# Mutating a minibinder against FtsE

The surface this binder covers on FtsE, a bacterial ATP-binding protein involved in cell division, is built from helices, loops and a little strand. It offers leucine, isoleucine and phenylalanine side chains alongside polar and charged ones, including several arginines.

The target sequence is: MTDEAILRTEDLRMVYHVGTVVSIVGPSGCGKSTLLHLLGGLARPTYGRIFVDGVEISAAGDADRTRIRRERIGFVFQRFNLLPTLTVKGNLEIACQIQGNGRPSRDRVSEVLDRVGLPHKAVMKPLDLSAGEQQRIAIARALINAPAIVLADEPTGNLDSVNSTMILNLFRDLNQRTGQTIMMITHNHEAAAVGHRIIEMRDGRVVSHGIVPHLVTGAGT

The starting design, a helical minibinder of 91 residues, is: MILADIIKELRKEFSDEDSSQISEEKKKQVIFVLYQMVFLAMFYGSEEFAEELMRKVKELEKALEEGKVKKVLEILDQILEEIDEEEEDEE

Modelled complex:
Amino acid sequence: MTDEAILRTEDLRMVYHVGTVVSIVGPSGCGKSTLLHLLGGLARPTYGRIFVDGVEISAAGDADRTRIRRERIGFVFQRFNLLPTLTVKGNLEIACQIQGNGRPSRDRVSEVLDRVGLPHKAVMKPLDLSAGEQQRIAIARALINAPAIVLADEPTGNLDSVNSTMILNLFRDLNQRTGQTIMMITHNHEAAAVGHRIIEMRDGRVVSHGIVPHLVTGAGT
Amino acid sequence: MILADIIKELRKEFSDEDSSQISEEKKKQVIFVLYQMVFLAMFYGSEEFAEELMRKVKELEKALEEGKVKKVLEILDQILEEIDEEEEDEE
Repeated sequence: MTDEAILRTEDLRMVYHVGTVVSIVGPSGCGKSTLLHLLGGLARPTYGRIFVDGVEISAAGDADRTRIRRERIGFVFQRFNLLPTLTVKGNLEIACQIQGNGRPSRDRVSEVLDRVGLPHKAVMKPLDLSAGEQQRIAIARALINAPAIVLADEPTGNLDSVNSTMILNLFRDLNQRTGQTIMMITHNHEAAAVGHRIIEMRDGRVVSHGIVPHLVTGAGT
Repeated sequence: MILADIIKELRKEFSDEDSSQISEEKKKQVIFVLYQMVFLAMFYGSEEFAEELMRKVKELEKALEEGKVKKVLEILDQILEEIDEEEEDEE
């Protein structure tokens, strides 16, 4: 096993336990967004094998990667990427429409908004909401199709410290209450500490991996 | 369908106005919405759809910067065709 060339991916093998939070931490430009894109099926690795929810995505063709993203992967981004002309409900529905999954059920929208702490806000527009609330809607969008894994790219990077803490607590609550598997990349070591496992990256390489005790394993407390 | 509705609303912003009066604020709003659509297509749509949408949005951005409203309308119509084709393929 070697973790020296993450972008080559030949020796990259990571096992995600269902229902865990994994944090990928490192300085800007170290390759963590590239790794997230590979794990999300947005890019094909040069070497190595990647499995998402038991399905090999690394050898899949374009159509199969698109189907896997549609069915199994939710994305959360640093920039909320909400359409300001749509309501909250519209922003959740557009993810399903782009995926070809039709319209989510009447109860599904309400359920997901409740999970992110925004009940009764389906008819509001993003500009009427705080930055923290907009990120909660982006998380709701990632959850709408009941993904096997949520991939979060710097999800607190545009938030102040109070809202950052609230979003990180939301990720922990989602994982604890529903078993949602989450992988988050961040350059912030405090944010990374919400994970059960921390993967450290530097200069395009994984420099540590596996289960590492850290300050925010409070799921047992 | 939601994507097509958004494009149709953007198209109305240009078809009812004198092309010489496009404000910089309207240009920024249109470009912002279009890039949000590209971003969503990259992560939720087919690779072919996302790539084509990105290319059209970049062409539209250039046409807006040059004040070529007729070209902007033409590109918006092309984007609508891409959206209709993607929806047909997904059925």

Every structure and outcome here is computed rather than measured, with each effect judged by comparing predicted interfaces. Each candidate mutates the running best, which at first is the starting design.

1. The first candidate makes two mutations in the binder's second helix, Met37Arg and Phe43Tyr. Met37 only grazes the target's Leu83, while Phe43 rests against its Leu42, Phe75 and Phe77. Is this variant predicted to bind worse than the running best? Yes, far worse. It cannot be placed on the target with confidence, so there are no new contacts to inspect. Both mutations bring polar groups near hydrophobic surface, and either could be responsible.

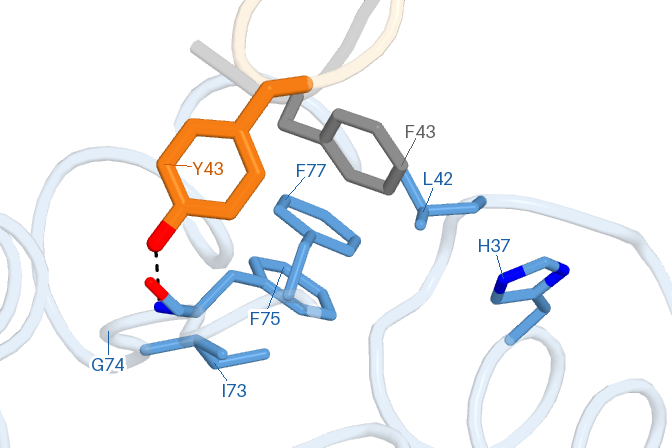
Phe43Tyr is shown with the old side chain in gray, the new one in orange, and target residues, including Leu42, Phe75 and Phe77, in blue. Here and below, any dashes link polar atoms that lie close in one sampled model; the description keeps to bonds found in a majority of the models.

2. In the binder's first helix, Leu3 lies against the target's Ile94 and Ile98. Does Leu3Asp give better predicted affinity than the running best has? No, much poorer, and no reliable bound arrangement emerges. A short, charged side chain probably cannot afford to shed its water beside two isoleucines.

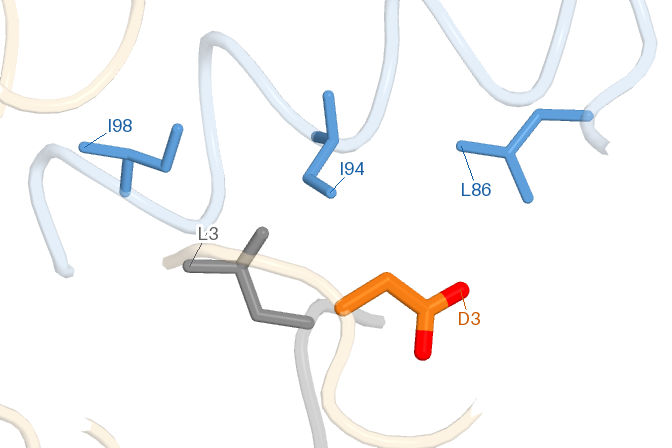
Leu3Asp is shown with the target's Leu86, Ile94 and Ile98.

3. The binder's Ile6, also in the first helix, touches the target's Leu86, and Phe43 meets the target's Leu42, Phe75 and Phe77. Would swapping the running best for a variant with Ile6Met and Phe43Met improve our hit? No, the prediction is a lateral change, so the starting design stays. Met6 reaches the target's Leu83 as well as Leu86. Met43 keeps both phenylalanines, loses Leu42 and gains a backbone hydrogen bond to the target's Arg69. Both sites seem to accept another hydrophobic side chain, though opposing effects could be cancelling.

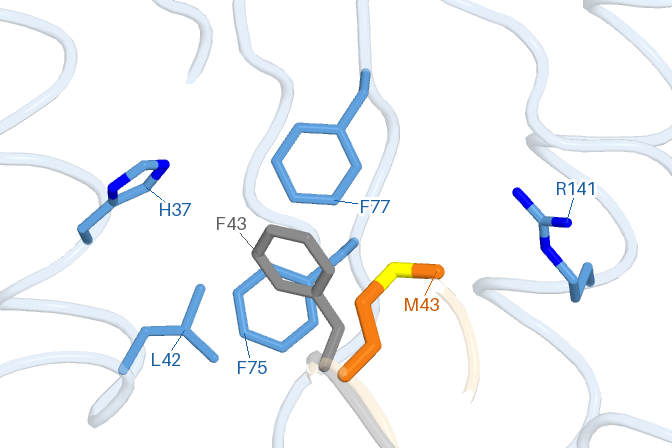
Phe43Met is shown with target residues including Leu42, Phe75 and Phe77.

4. Ile2, in the binder's first helix, contacts the target's Leu86, Glu93, Ile94 and Gln97, with a backbone hydrogen bond to the last. Phe43 still sits on the target's Leu42, Phe75 and Phe77. How would you describe the impact of Ile2Leu with Phe43Leu on binding? Most likely positive, by the prediction, and this becomes the running best. Leu2 keeps all the old contacts except Leu86. Leu43 keeps its partners and adds a backbone hydrogen bond to the target's Arg69. Next door, the binder's Tyr44 trades the target's Ala95 for Phe75 and gains a backbone hydrogen bond to Arg70. A smaller residue at 43 may let the helix settle closer, but neither mutation can be credited alone.

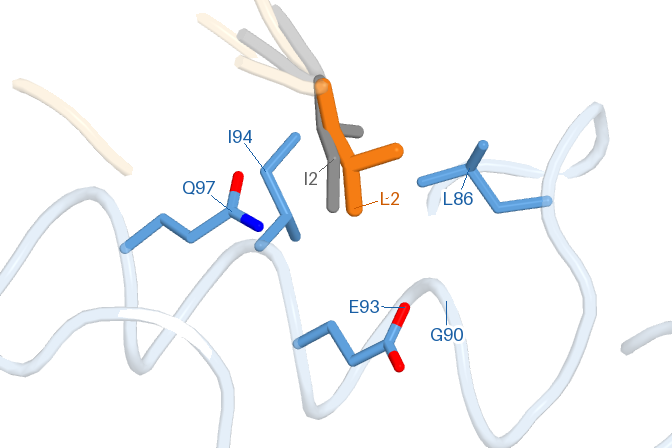
Ile2Leu is shown with the target's Leu86, Gly90, Glu93, Ile94 and Gln97.

5. Glu90, in the binder's fourth helix, leans on the target's Arg70 and forms a salt bridge with it. Does Glu90Asp hurt binding? No, predicted binding is essentially unchanged, and the running best stands. Asp90 keeps the salt bridge without the packing, and the binder's Tyr44 picks up the target's Arg69. Side-chain length seems to matter little here while the charge remains.

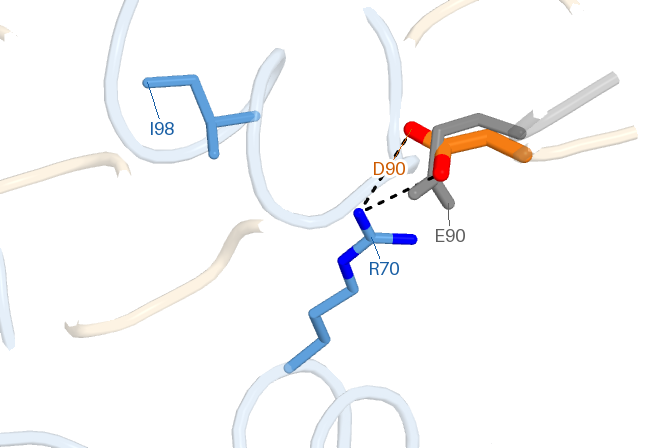
Glu90Asp is shown with the target's Arg70 and Ile98.

6. Leu40, in the binder's second helix, touches the target's Ile98. Is the Leu40Lys variant expected to bind worse than the running best? Yes, by a wide margin, and its position on the target becomes uncertain. The likely cause is a charge pushed into a hydrophobic part of the interface, with the target's Arg141 nearby to repel it.

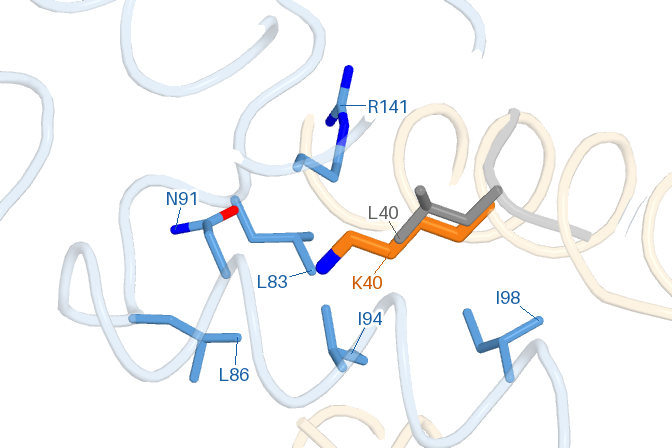
Leu40Lys, laid onto the earlier design's pose, is shown with target residues including Leu83, Ile94, Ile98 and Arg141.

7. The binder's Tyr44 ends the second helix, contacting the target's Phe75, Ile98 and Gln99 and making a backbone hydrogen bond to Arg70. Ser46, in the following loop, just brushes the target's Asp62, Thr66 and Arg70. Do Tyr44Phe and Ser46His together give better affinity? No, the computed affinity is far poorer, with no dependable placement on the target. The lost hydroxyl may matter, or histidine may crowd a tight loop, but this pair cannot tell us which.

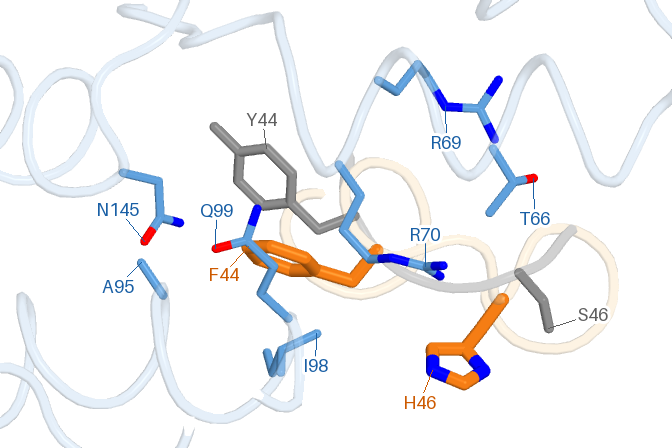
Tyr44Phe and Ser46His are shown with target residues including Thr66, Arg70, Ile98 and Gln99.

8. Phe39, in the binder's second helix, lies against the target's Phe77 and Asn81. Would moving to the Phe39Arg variant improve our hit? No, it is predicted to be a sideways step and is not kept. Arg39 only skims Asn81. The binder's Leu40 also loses the target's Ile98, and Tyr44 exchanges the target's Phe75 for Ala95. Since the ring can go at so little cost, this position may lie at the rim, where a charge can reach water.

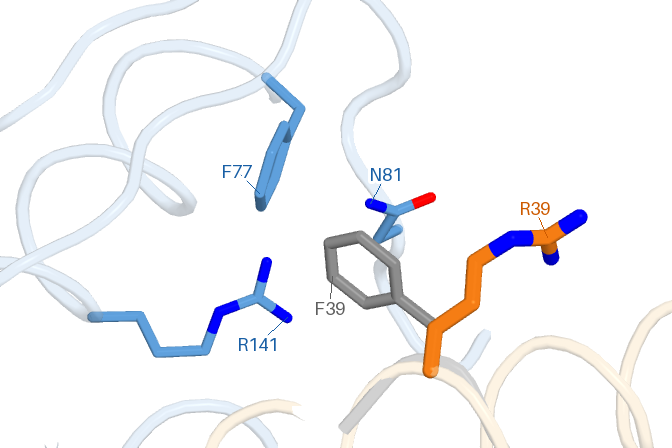
Phe39Arg is shown with the target's Phe77, Asn81 and Arg141.

9. Return to the binder's Tyr44, with its backbone bond to the target's Arg70 and its contacts with Phe75, Ile98 and Gln99. What impact would you expect from Tyr44Leu? Most likely negative, the prediction says, so tyrosine stays. Leu44 touches the target's Ala95, Ile98 and Gln99 but loses Phe75 and the Arg70 bond. The binder's Gln36 also loses its hydrogen bond to the target's Asn81. Leucine may be too short to span this site as tyrosine does.

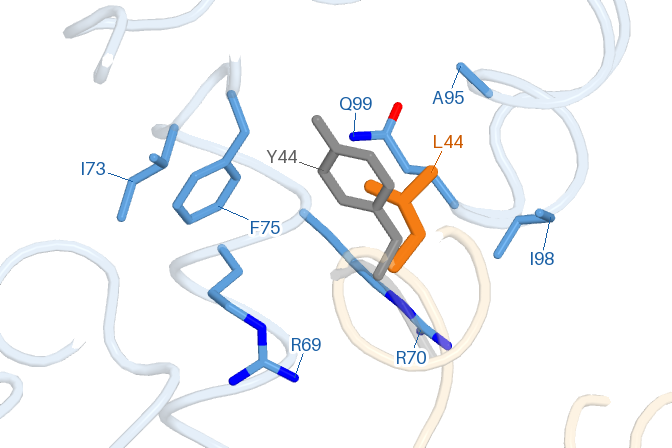
Tyr44Leu is shown with target residues including Arg70, Phe75, Ala95, Ile98 and Gln99.

10. That same Gln36, in the binder's second helix, rests on the target's Asn81 and Leu83 and hydrogen-bonds to the former. Does Gln36His hurt binding? Yes, modelled binding suffers, and the mutation is dropped. His36 keeps both neighbours and adds the target's Leu82, but the hydrogen bond is gone. A flat, polar ring perhaps fits too poorly to repay that loss.

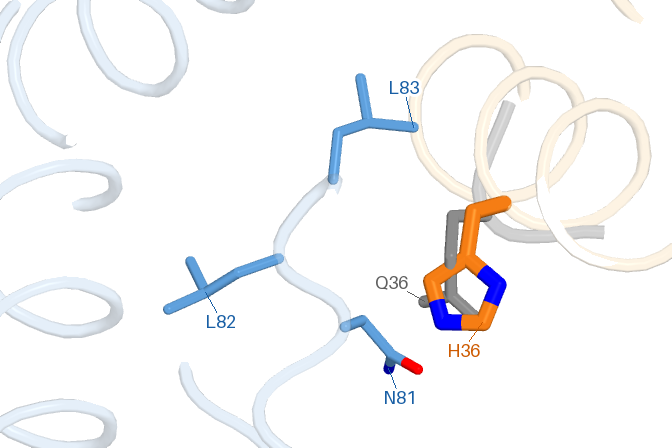
Gln36His is shown with the target's Asn81, Leu82 and Leu83.

11. Gln36Ile replaces the same glutamine, with its bond to the target's Asn81 and its contact with Leu83. Is this variant worse at binding than the running best? No, it is predicted to be better, and it takes over. Ile36 touches the target's Asn81, Leu82 and Leu83, just as histidine does, and also lacks the hydrogen bond. The partners alone therefore cannot explain the difference. A compact, branched hydrophobic group probably fits this loop more snugly and costs less to bury.

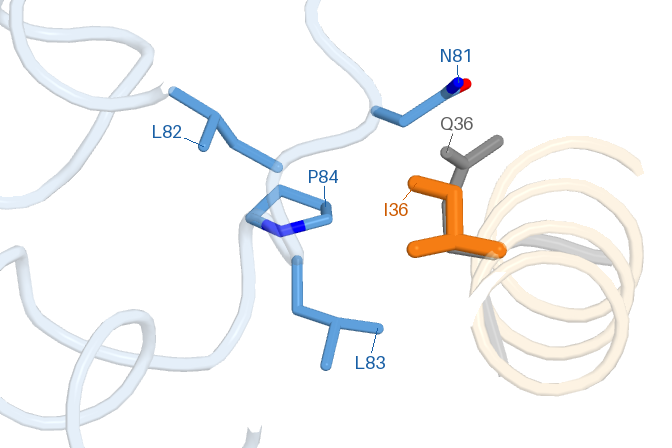
Gln36Ile is shown with the target's Asn81, Leu82, Leu83 and Pro84.

12. The binder's Ile36 now covers the target's Asn81, Leu82 and Leu83. Does Ile36Met give better predicted affinity? No, far poorer, so isoleucine remains. Met36 loses Leu82, and the binder's Gly45 loses its backbone hydrogen bond to the target's Arg69. Hydrophobicity alone appears insufficient, and a long, flexible chain may shift how the helix sits.

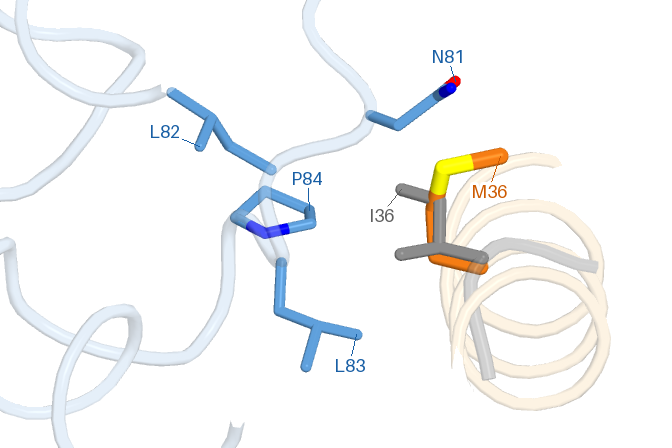
Ile36Met is shown with the target's Asn81, Leu82, Leu83 and Pro84.

13. Glu47, in the binder's third helix, forms a salt bridge with the target's Arg65. It also touches the target's Asp62 and makes a backbone hydrogen bond to it, bringing like charges close. Would switching to Glu47Thr improve our hit? No, the computed result is about level, and glutamate stays. Thr47 touches and hydrogen-bonds to Asp62, but the salt bridge goes, as does the bond from the binder's Gly45 to the target's Arg69. Relief from repulsion plausibly offsets those losses.

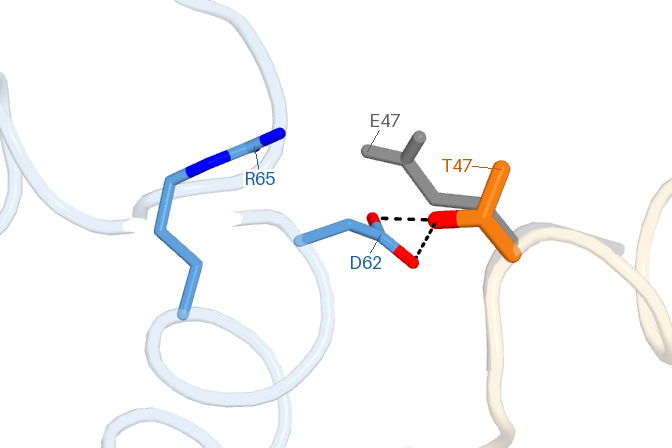
Glu47Thr is shown with the target's Asp62 and Arg65.

14. Phe32, in the binder's second helix, sits on the target's Pro84. How would you describe the effect of Phe32Met on predicted binding? Negligible, most likely, and the running best is unchanged. Met32 meets the same proline, which suggests that this contact needs no aromatic ring.

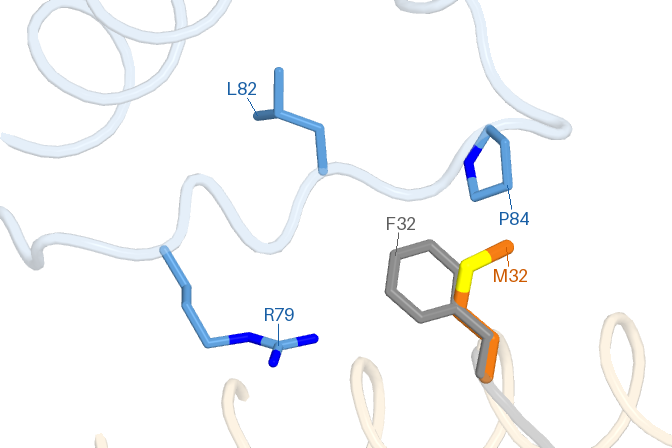
Phe32Met is shown with the target's Arg79, Leu82 and Pro84.

15. Glu86, in the binder's fourth helix, makes a salt bridge with the target's Arg70. Does Glu86Ala hurt binding? No, it is predicted to help, and this becomes the running best. Ala86 nestles against the target's Gln99, to which the binder's Ser46 gains a backbone hydrogen bond. The binder's Leu2 regains the target's Leu86, Leu40 moves from the target's Ile98 to Ile94, and Tyr44 lets go of Gln99. The bridge may be dispensable because the binder's Glu90 also pairs with Arg70, while a small, helix-friendly alanine may allow a closer fit.

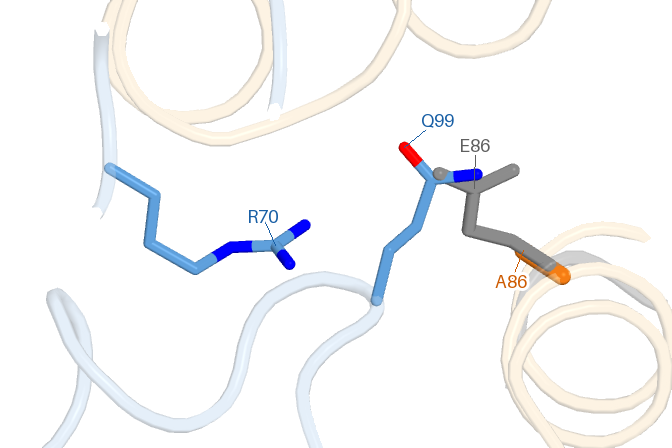
Glu86Ala is shown with the target's Arg70 and Gln99.

16. The binder's Met37 makes only glancing contact with the target's Leu83. Is the Met37Phe variant predicted to bind worse than the running best? Yes, much worse, and it is set aside. Phe37 does press on Leu83, and the binder's Leu40 and Tyr44 gain contacts too. In the first helix, however, Leu2 loses the target's Gly90 and Glu93, and Ile6 loses Leu83. The rigid ring may wedge that helix out of place.

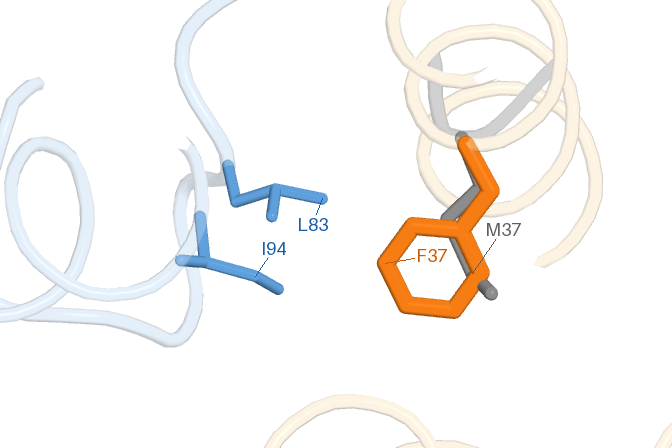
Met37Phe is shown with the target's Leu83 and Ile94.

17. The binder's Ile36 covers the target's Asn81, Leu82 and Leu83, while Glu47 has its backbone bond to the target's Asp62 and its salt bridge to Arg65. Do Ile36Gly and Glu47Pro together give better affinity? No, the expected affinity is far poorer, and no trustworthy complex emerges. Glycine removes a hydrophobic side chain, proline removes a backbone hydrogen-bond donor, and both can disturb helices, so either might be to blame.

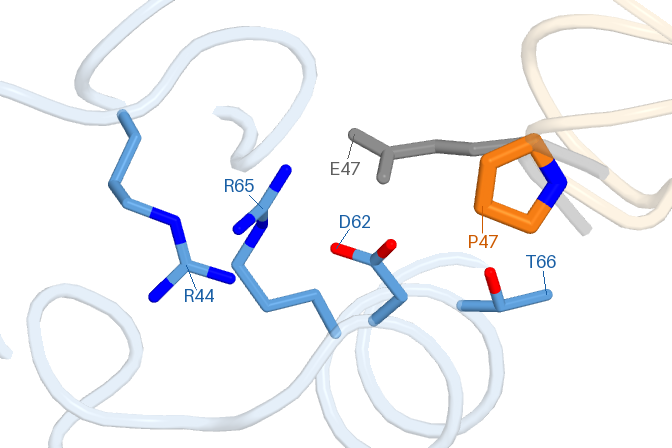
Glu47Pro is shown with the target's Arg44, Asp62, Arg65 and Thr66.

The best design overall is candidate 15, which carries Ile2Leu, Gln36Ile, Phe43Leu and Glu86Ala. It is predicted to bind far better than the starting design, and its interface is modelled with confidence.

Its sequence is: MLLADIIKELRKEFSDEDSSQISEEKKKQVIFVLYIMVFLAMLYGSEEFAEELMRKVKELEKALEEGKVKKVLEILDQILEEIDEAEEDEE

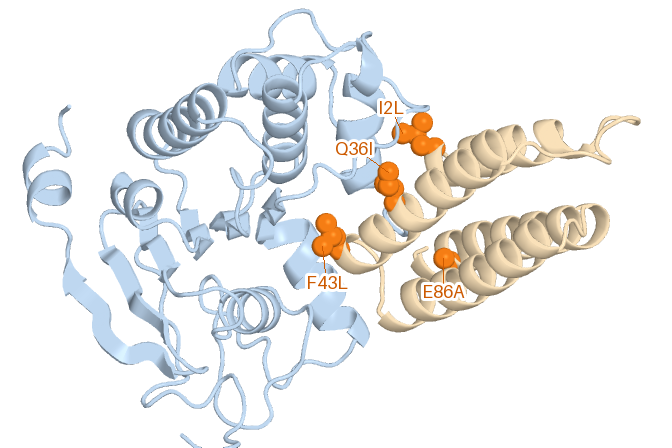
The whole final complex is shown with the target in pale blue, the binder in pale orange, and side chains that differ from the start as orange spheres.

So what does FtsE want from a binder? The predictions favor a hydrophobic face of well-matched shapes. The binder's leucines at 2, 3 and 40 cover the target's Ile94 and its neighbours, and isoleucine at 36 suits the target's loop from Asn81 to Leu83. Leucine at 43, tested only alongside Leu2, meets the target's Leu42, Phe75 and Phe77, and tyrosine is preferred at 44. Backbone hydrogen bonds from binder positions 43 to 48 reach the target's Asp62, Arg69, Arg70 and Gln99. Alanine is favored over glutamate at binder position 86, while 32, 39, 47 and 90 tolerate the alternatives tried.

The predictions argue against charge at binder positions 3 and 40, phenylalanine at 37, histidine or methionine at 36, and leucine at 44. They also disfavor Met37Arg with Phe43Tyr, Tyr44Phe with Ser46His, and Ile36Gly with Glu47Pro, though only as pairs. On this surface, they favor a close nonpolar fit over keeping every side-chain hydrogen bond or salt bridge.